Client: What chemical problem does this site pose? The target is a bacterial SGNH hydrolase-type esterase domain-containing protein, and the design is a 69-residue minibinder.

Target sequence: MFVPFQAKAEEKTQARHRTRRAYGEDRPRFNILPVLTLLCSFFCTPAWTASDQPRILALGDSLTAGYGLSQSEAFPAQLTRKLQDAKVTVNIVNAGVSGDTTSGALQRLDWLMDGPYDLAIIELGANDALRAVDPALTKQNLDRIVTKLKALGIPILLAGMKAPRNLGPNYALRFDRIFPDLAQKHSVHFYPFFLDGIAAKPAFNQADGMHPNAKGVAIIAERMVPFIINALGKEPQ

Starting binder: MVEELLLKLAEKIENGDLGEEAPEIIEKLWEYFAEQGMSFEEALKKIREVMKKEGDEFMAFKIWEELYF

The two are predicted to dock like this:
Amino acid sequence: MFVPFQAKAEEKTQARHRTRRAYGEDRPRFNILPVLTLLCSFFCTPAWTASDQPRILALGDSLTAGYGLSQSEAFPAQLTRKLQDAKVTVNIVNAGVSGDTTSGALQRLDWLMDGPYDLAIIELGANDALRAVDPALTKQNLDRIVTKLKALGIPILLAGMKAPRNLGPNYALRFDRIFPDLAQKHSVHFYPFFLDGIAAKPAFNQADGMHPNAKGVAIIAERMVPFIINALGKEPQ
Amino acid sequence: MVEELLLKLAEKIENGDLGEEAPEIIEKLWEYFAEQGMSFEEALKKIREVMKKEGDEFMAFKIWEELYF
Repeated sequence: MFVPFQAKAEEKTQARHRTRRAYGEDRPRFNILPVLTLLCSFFCTPAWTASDQPRILALGDSLTAGYGLSQSEAFPAQLTRKLQDAKVTVNIVNAGVSGDTTSGALQRLDWLMDGPYDLAIIELGANDALRAVDPALTKQNLDRIVTKLKALGIPILLAGMKAPRNLGPNYALRFDRIFPDLAQKHSVHFYPFFLDGIAAKPAFNQADGMHPNAKGVAIIAERMVPFIINALGKEPQ
Repeated sequence: MVEELLLKLAEKIENGDLGEEAPEIIEKLWEYFAEQGMSFEEALKKIREVMKKEGDEFMAFKIWEELYF
């Protein structure tokens, strides 16, 4: 249950000297506290401060890290802004590492557990496929990542990926089914294909034909907004 | 050789005929790119060069979509 800042001695409360912070204009505001507090409570019922903002782990590779892009153009930053446009304020931790495989992500997962998370977005697997890692090992690593996050009580949105076809149709079939299979096995939220809507399109990708440009990331983020809102347990608006 | 495979795949894409022959062409294209030691970016560049000579650089990206996704 969220506790409104009632009154503890107000905020004061926290407040030996805390003059500030909570009331962002930095002006003296104490002289009519009872009336101001009542009006703020009545008119300001938005999501409370940062402690009430969902904290989201974006665990991924170059597609999460924002390879070739500025930090503000990367998927976590663009998703944050798209969610704000939908009136959902979140804090997204960018845990993308360019070139990372499912094995690499699994190895660093414990160090990323630096506080509670309200959602983890898992966007991994492309580098496993580029390195021709056996899809059974990729599936096992993702299964372990999901299992660890679930054991911590963290809701999960798994983003699906497709293998490039250079290793033949049997490899691609085995790889591509990992994601729906794991989403079903663990009953986690599932976004079927991270690059849906932008894959291979020159208007939305960098010159390598594989990494989204800023416009492509914007489309991915926009398409993921309803899935994130659902995964956070917020009702559609 | 590689151009012939690319033009044949382009024809299949244009005709909406991605039946059993297209997977074989895709496999042979990837075998060619691997034998040449090409990265994915180099392979895309080669596809764009061939299709540009044919006057249809847009088709290069349709081919790339079939090869990569």

Consultant: The site is mostly loops, mixing nonpolar side chains with charges and exposed backbone. A binder must cover the greasy parts without stranding polar groups away from water. All structures here are models, and effects on binding are predicted by scoring their interfaces, not measured.

Client: Call the best design so far the parent. How does E to F at position 65, in binder helix 4, compare?

Consultant: It scores below the parent. E65 rests against the target's A200, but the mutant has no reliable placement, so the cause is unclear.

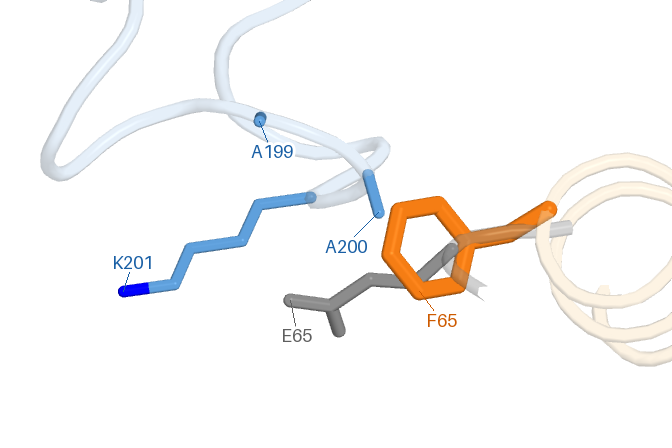
E to F at position 65, old side chain gray and new orange, with target A199, A200 and K201 in blue. Here and below, any dashes link polar atoms that lie close in one sampled model; the text counts only contacts that most of the models share.

Client: What about F to I at position 61 with E to G at position 66?

Consultant: The modelled interface deteriorates. In the parent, F61 meets the target's P202 and E66 grazes its R165; the mutant's pose is uncertain. Losing the ring could cost packing, or glycine could loosen helix 4.

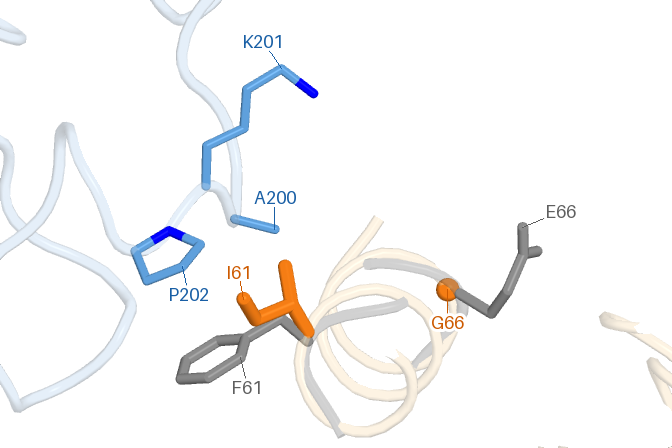
F to I at position 61 and E to G at position 66, overlaid on the parent's pose near target A200 and P202.

Client: And F to L at position 40, in helix 3?

Consultant: It scores about level, so F40 stays. Either side chain lies against target L130, P164, N166 and M210, with some helix 4 contacts shifting. This largely nonpolar patch apparently needs no aromatic ring.

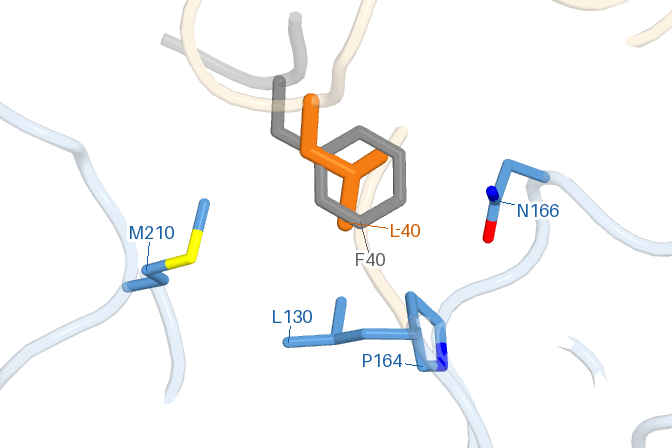
F to L at position 40, with target L130, P164, N166 and M210.

Client: W to R at position 30, in helix 2, with I to L at position 47, in helix 3?

Consultant: That comes out behind in the prediction, without a dependable pose. W30 lies on the target's R165 and N166, while I47 makes no consistent contact. Arginine might repel R165, but the substitutions aren't separated.

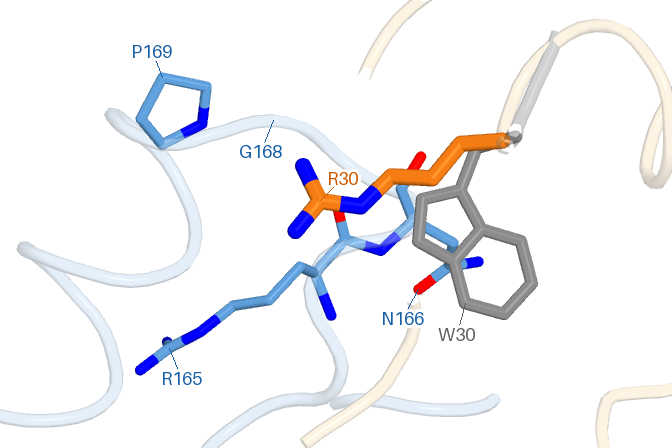
W to R at position 30, overlaid on the parent's pose beside target R165 and N166.

Client: F to W at position 61?

Consultant: The modelled interface improves greatly, and this mutant becomes the parent. Phenylalanine reaches only the target's P202, whereas tryptophan also covers A200 and G209. Its broader ring probably suits a surface of small residues.

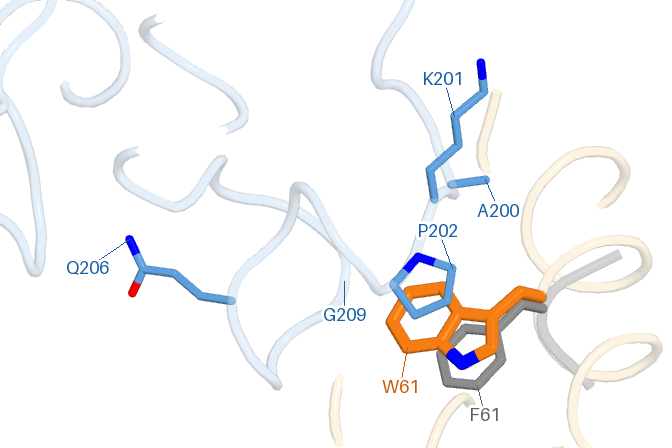
F to W at position 61, with target A200, P202 and G209.

Client: L to Y at position 67 with F to V at position 69, at the binder's tail?

Consultant: It scores far below the parent and cannot be placed reliably. The parent's L67 and F69 both hydrogen-bond through backbone to target R165, and F69 covers target L195, A199 and A200. Valine may be too short, though tyrosine could also interfere.

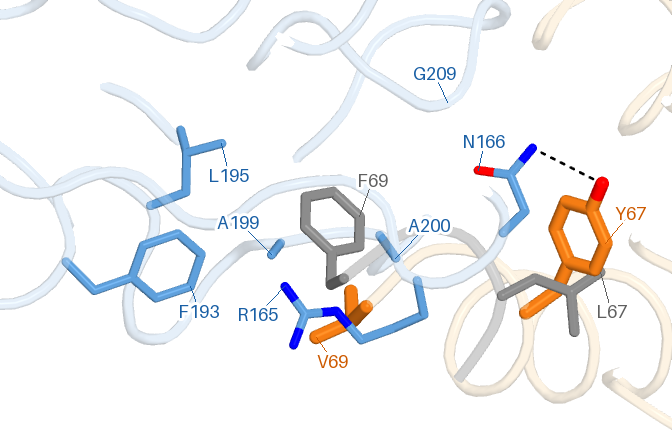
L to Y at position 67 and F to V at position 69, with target R165, L195 and A199.

Client: F to S at position 40 with W to V at position 61?

Consultant: The pair falls far behind in the prediction, its pose unresolved. F40 covers the patch around target L130, and W61 the one around P202. Shrinking both plausibly removes too much nonpolar surface.

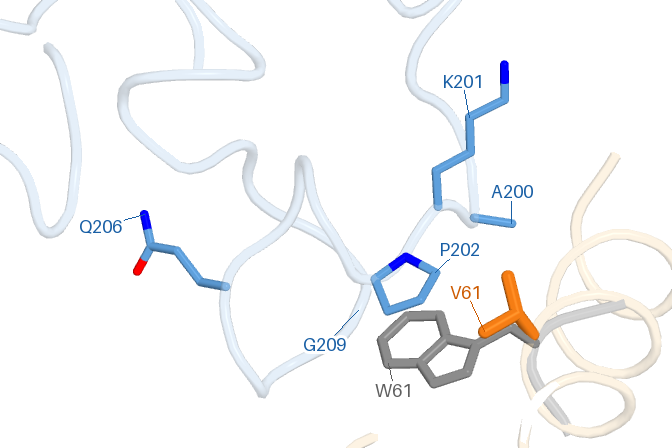
W to V at position 61, overlaid on the parent's pose near target A200, P202 and G209.

Client: F to K at position 69?

Consultant: The modelled interface deteriorates sharply, and no clear pose emerges. The target's L195, A199 and A200, where the ring sits, offer hydrocarbon side chains that would probably leave lysine's charge uncompensated.

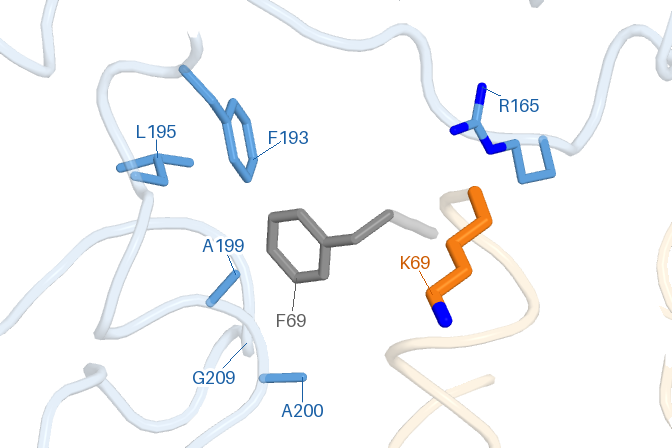
F to K at position 69, overlaid on the parent's pose near target L195, A199 and A200.

Client: W to L at position 30?

Consultant: This scores far below the parent, with no trustworthy placement. Tryptophan's flat face may suit the planar groups of target R165 and N166 in a way that branched leucine cannot. Hydrophobicity alone seems insufficient.

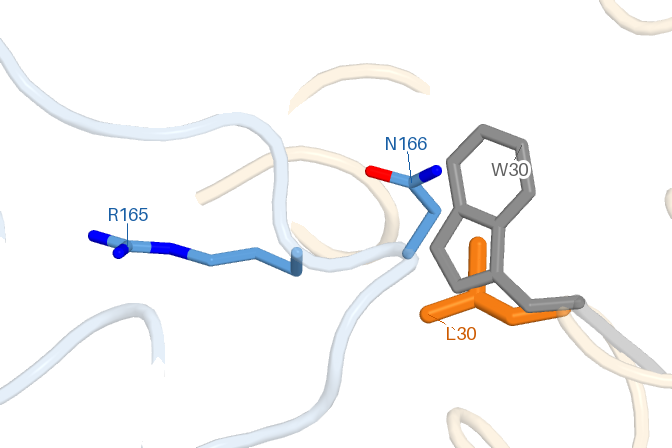
W to L at position 30, overlaid on the parent's pose beside target R165 and N166.

Client: W to V at position 61 with W to Y at position 64?

Consultant: It comes out far behind in the prediction. The parent's W64 hydrogen-bonds to the backbone of target G209, beside W61's packing. The mutant's pose is uncertain, but valine offers less surface, and tyrosine would position its donor differently.

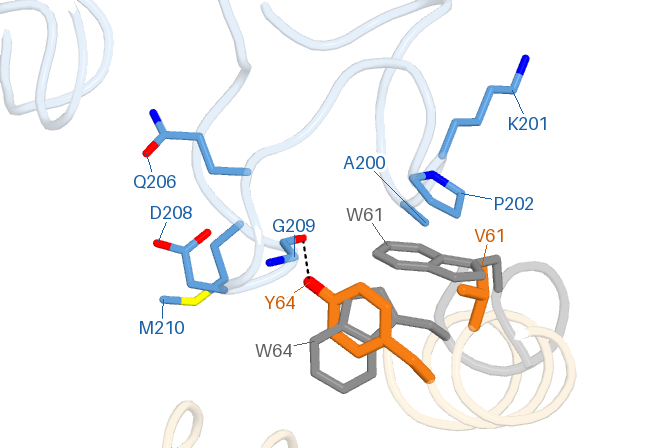
W to V at position 61 and W to Y at position 64, with target P202 and G209.

Client: E to R at position 41, in helix 3, with F to V at position 69?

Consultant: The mutant scores below the parent. R41 touches target D208 as glutamate does, with no salt bridge appearing. V69 keeps the backbone bond to target R165 and contact with A199, but loses L195 and A200. That may outweigh the extra packing by binder W61 and W64.

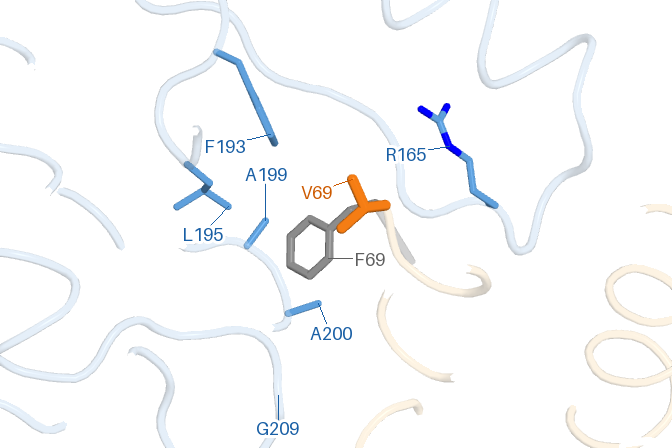
F to V at position 69, with target R165, L195, A199 and A200.

Client: W to L at position 61 with W to H at position 64?

Consultant: The modelled interface deteriorates badly, leaving no convincing pose. Leucine is still nonpolar and histidine can still donate a hydrogen bond, so the tryptophans' size and reach around target G209 may be what matters.

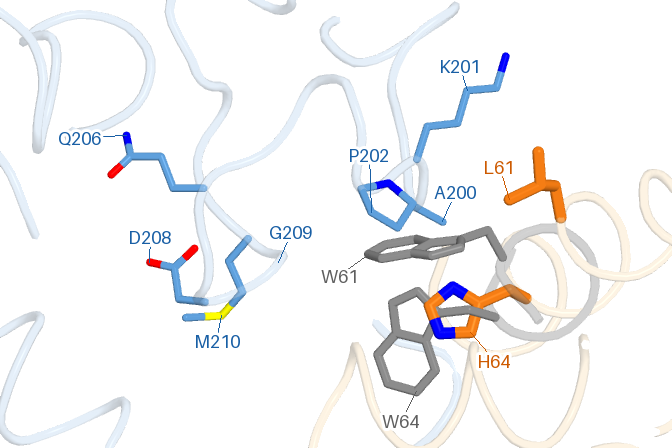
W to L at position 61 and W to H at position 64, with target P202 and G209.

Client: E to N at position 41 with L to I at position 44, both in helix 3?

Consultant: It lands far behind in the prediction. Position 41 still meets target D208, position 44 still only brushes A207, D208 and G209, and W61 gains target K201. These contacts don't explain the drop.

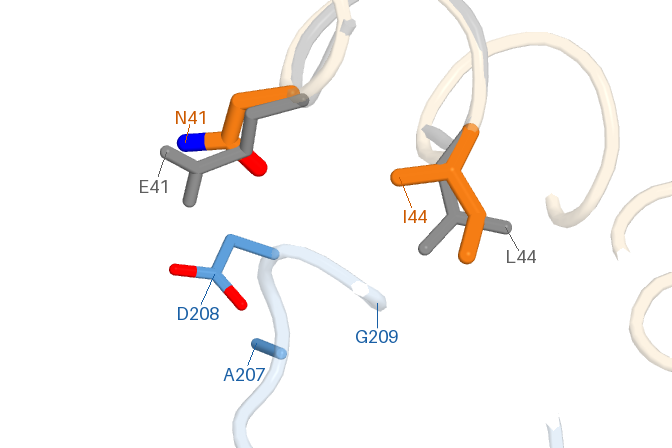
E to N at position 41 and L to I at position 44, the parent overlaid on the new pose near target D208.

Client: L to F at position 44 with Y to L at position 68, in helix 4?

Consultant: This scores above the parent and replaces it. F44 settles onto target D208 and G209, which leucine only skims. L68 gives up tyrosine's packing on target P164 and M210 and takes over binder L67's backbone bond to R165. Binder R48 gains a hydrogen bond to target A207's backbone and W61 spreads further, while W30 and F69 lose some contact. The ring at 44 may fill a gap, but neither substitution is isolated.

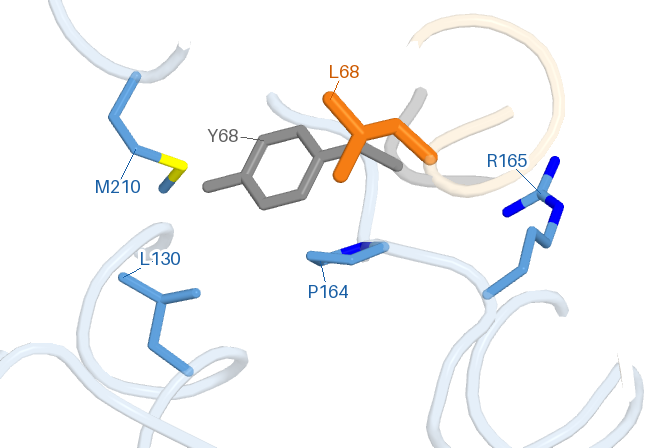
Y to L at position 68, with target P164, R165 and M210.

Client: L to F at position 68?

Consultant: It roughly ties in the prediction, so L68 stays. F68 lies against target L130, P164 and M210, and the backbone bond to R165 returns to binder L67. Extra packing here brings no evident benefit.

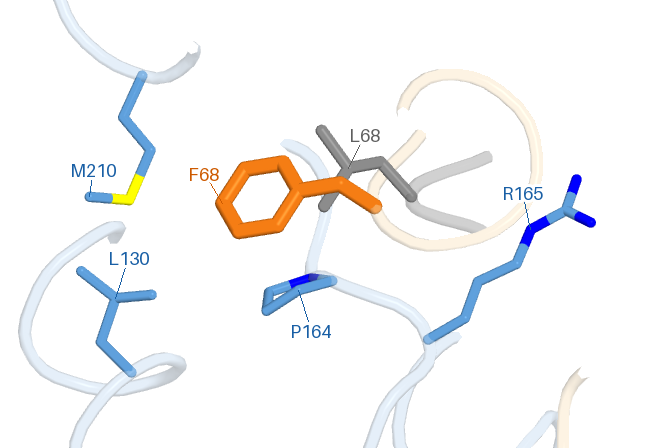
L to F at position 68, with target L130, P164, R165 and M210.

Client: W to D at position 61 with W to T at position 64?

Consultant: That scores far below the parent and has no settled pose. W61 spans target A200, K201, P202, N205 and G209, while W64 packs against and hydrogen-bonds to G209. Small polar side chains presumably cannot replace that coverage.

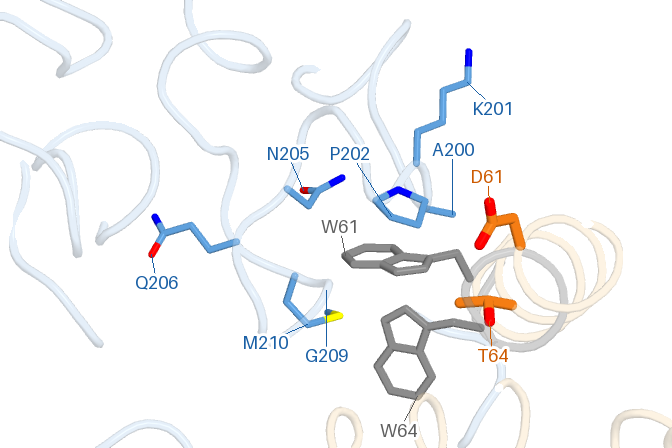
W to D at position 61 and W to T at position 64, with target P202, N205 and G209.

Client: P to E at position 23, in helix 2, with E to P at position 41?

Consultant: The modelled interface improves, and both are kept. P23 has no stable target partner, whereas E23 forms a salt bridge with target R165, which binder I26 now touches too. P41 retains target D208 and adds M210. Charge pairing, added packing or both could be responsible.

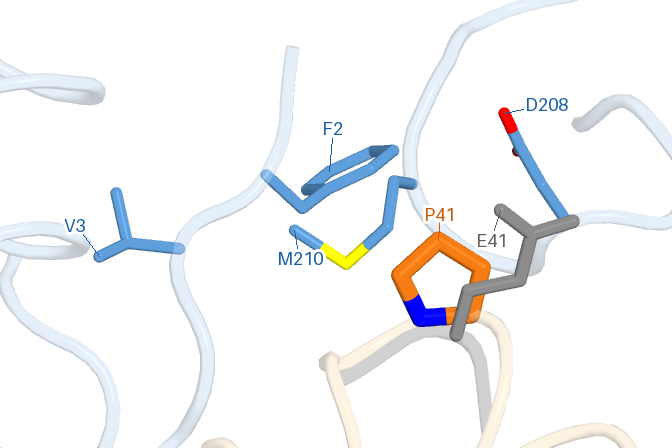
E to P at position 41, with target D208 and M210.

Client: Which design ranks highest overall?

Consultant: That mutant, carrying E23, P41, F44, W61 and L68. It comes out far ahead of the start in the prediction, with a confidently modelled interface.

Its sequence: MVEELLLKLAEKIENGDLGEEAEEIIEKLWEYFAEQGMSFPEAFKKIREVMKKEGDEFMAWKIWEELLF

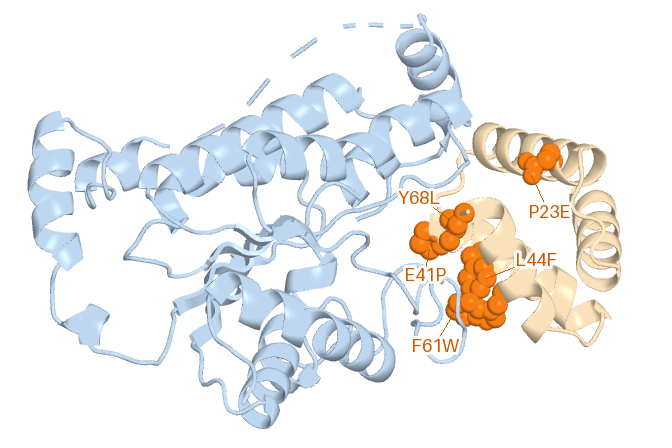
The final complex, target pale blue and binder pale orange, with side chains that differ from the start as orange spheres.

Client: So what does this target want from a binder?

Consultant: The predictions favor broad rings laid against its loops. The clearest cases are tryptophan at 61 over target A200, P202 and G209, tryptophan at 30 beside target N166, and phenylalanine at 69 near target F193 and A199. W64, bonded to target G209's backbone, also looks valuable, though it only changes alongside position 61. Positions 40 and 68 each accept leucine or phenylalanine.

With evidence only from paired substitutions, the predictions also favor phenylalanine at 44 and proline at 41 against target D208, and glutamate at 23 opposite target R165. They argue against smaller or charged replacements for the rings at 30, 61, 64 and 69. Nor do they reward rings everywhere: at 65 they prefer glutamate, which pairs with target K201 in the final model, to phenylalanine.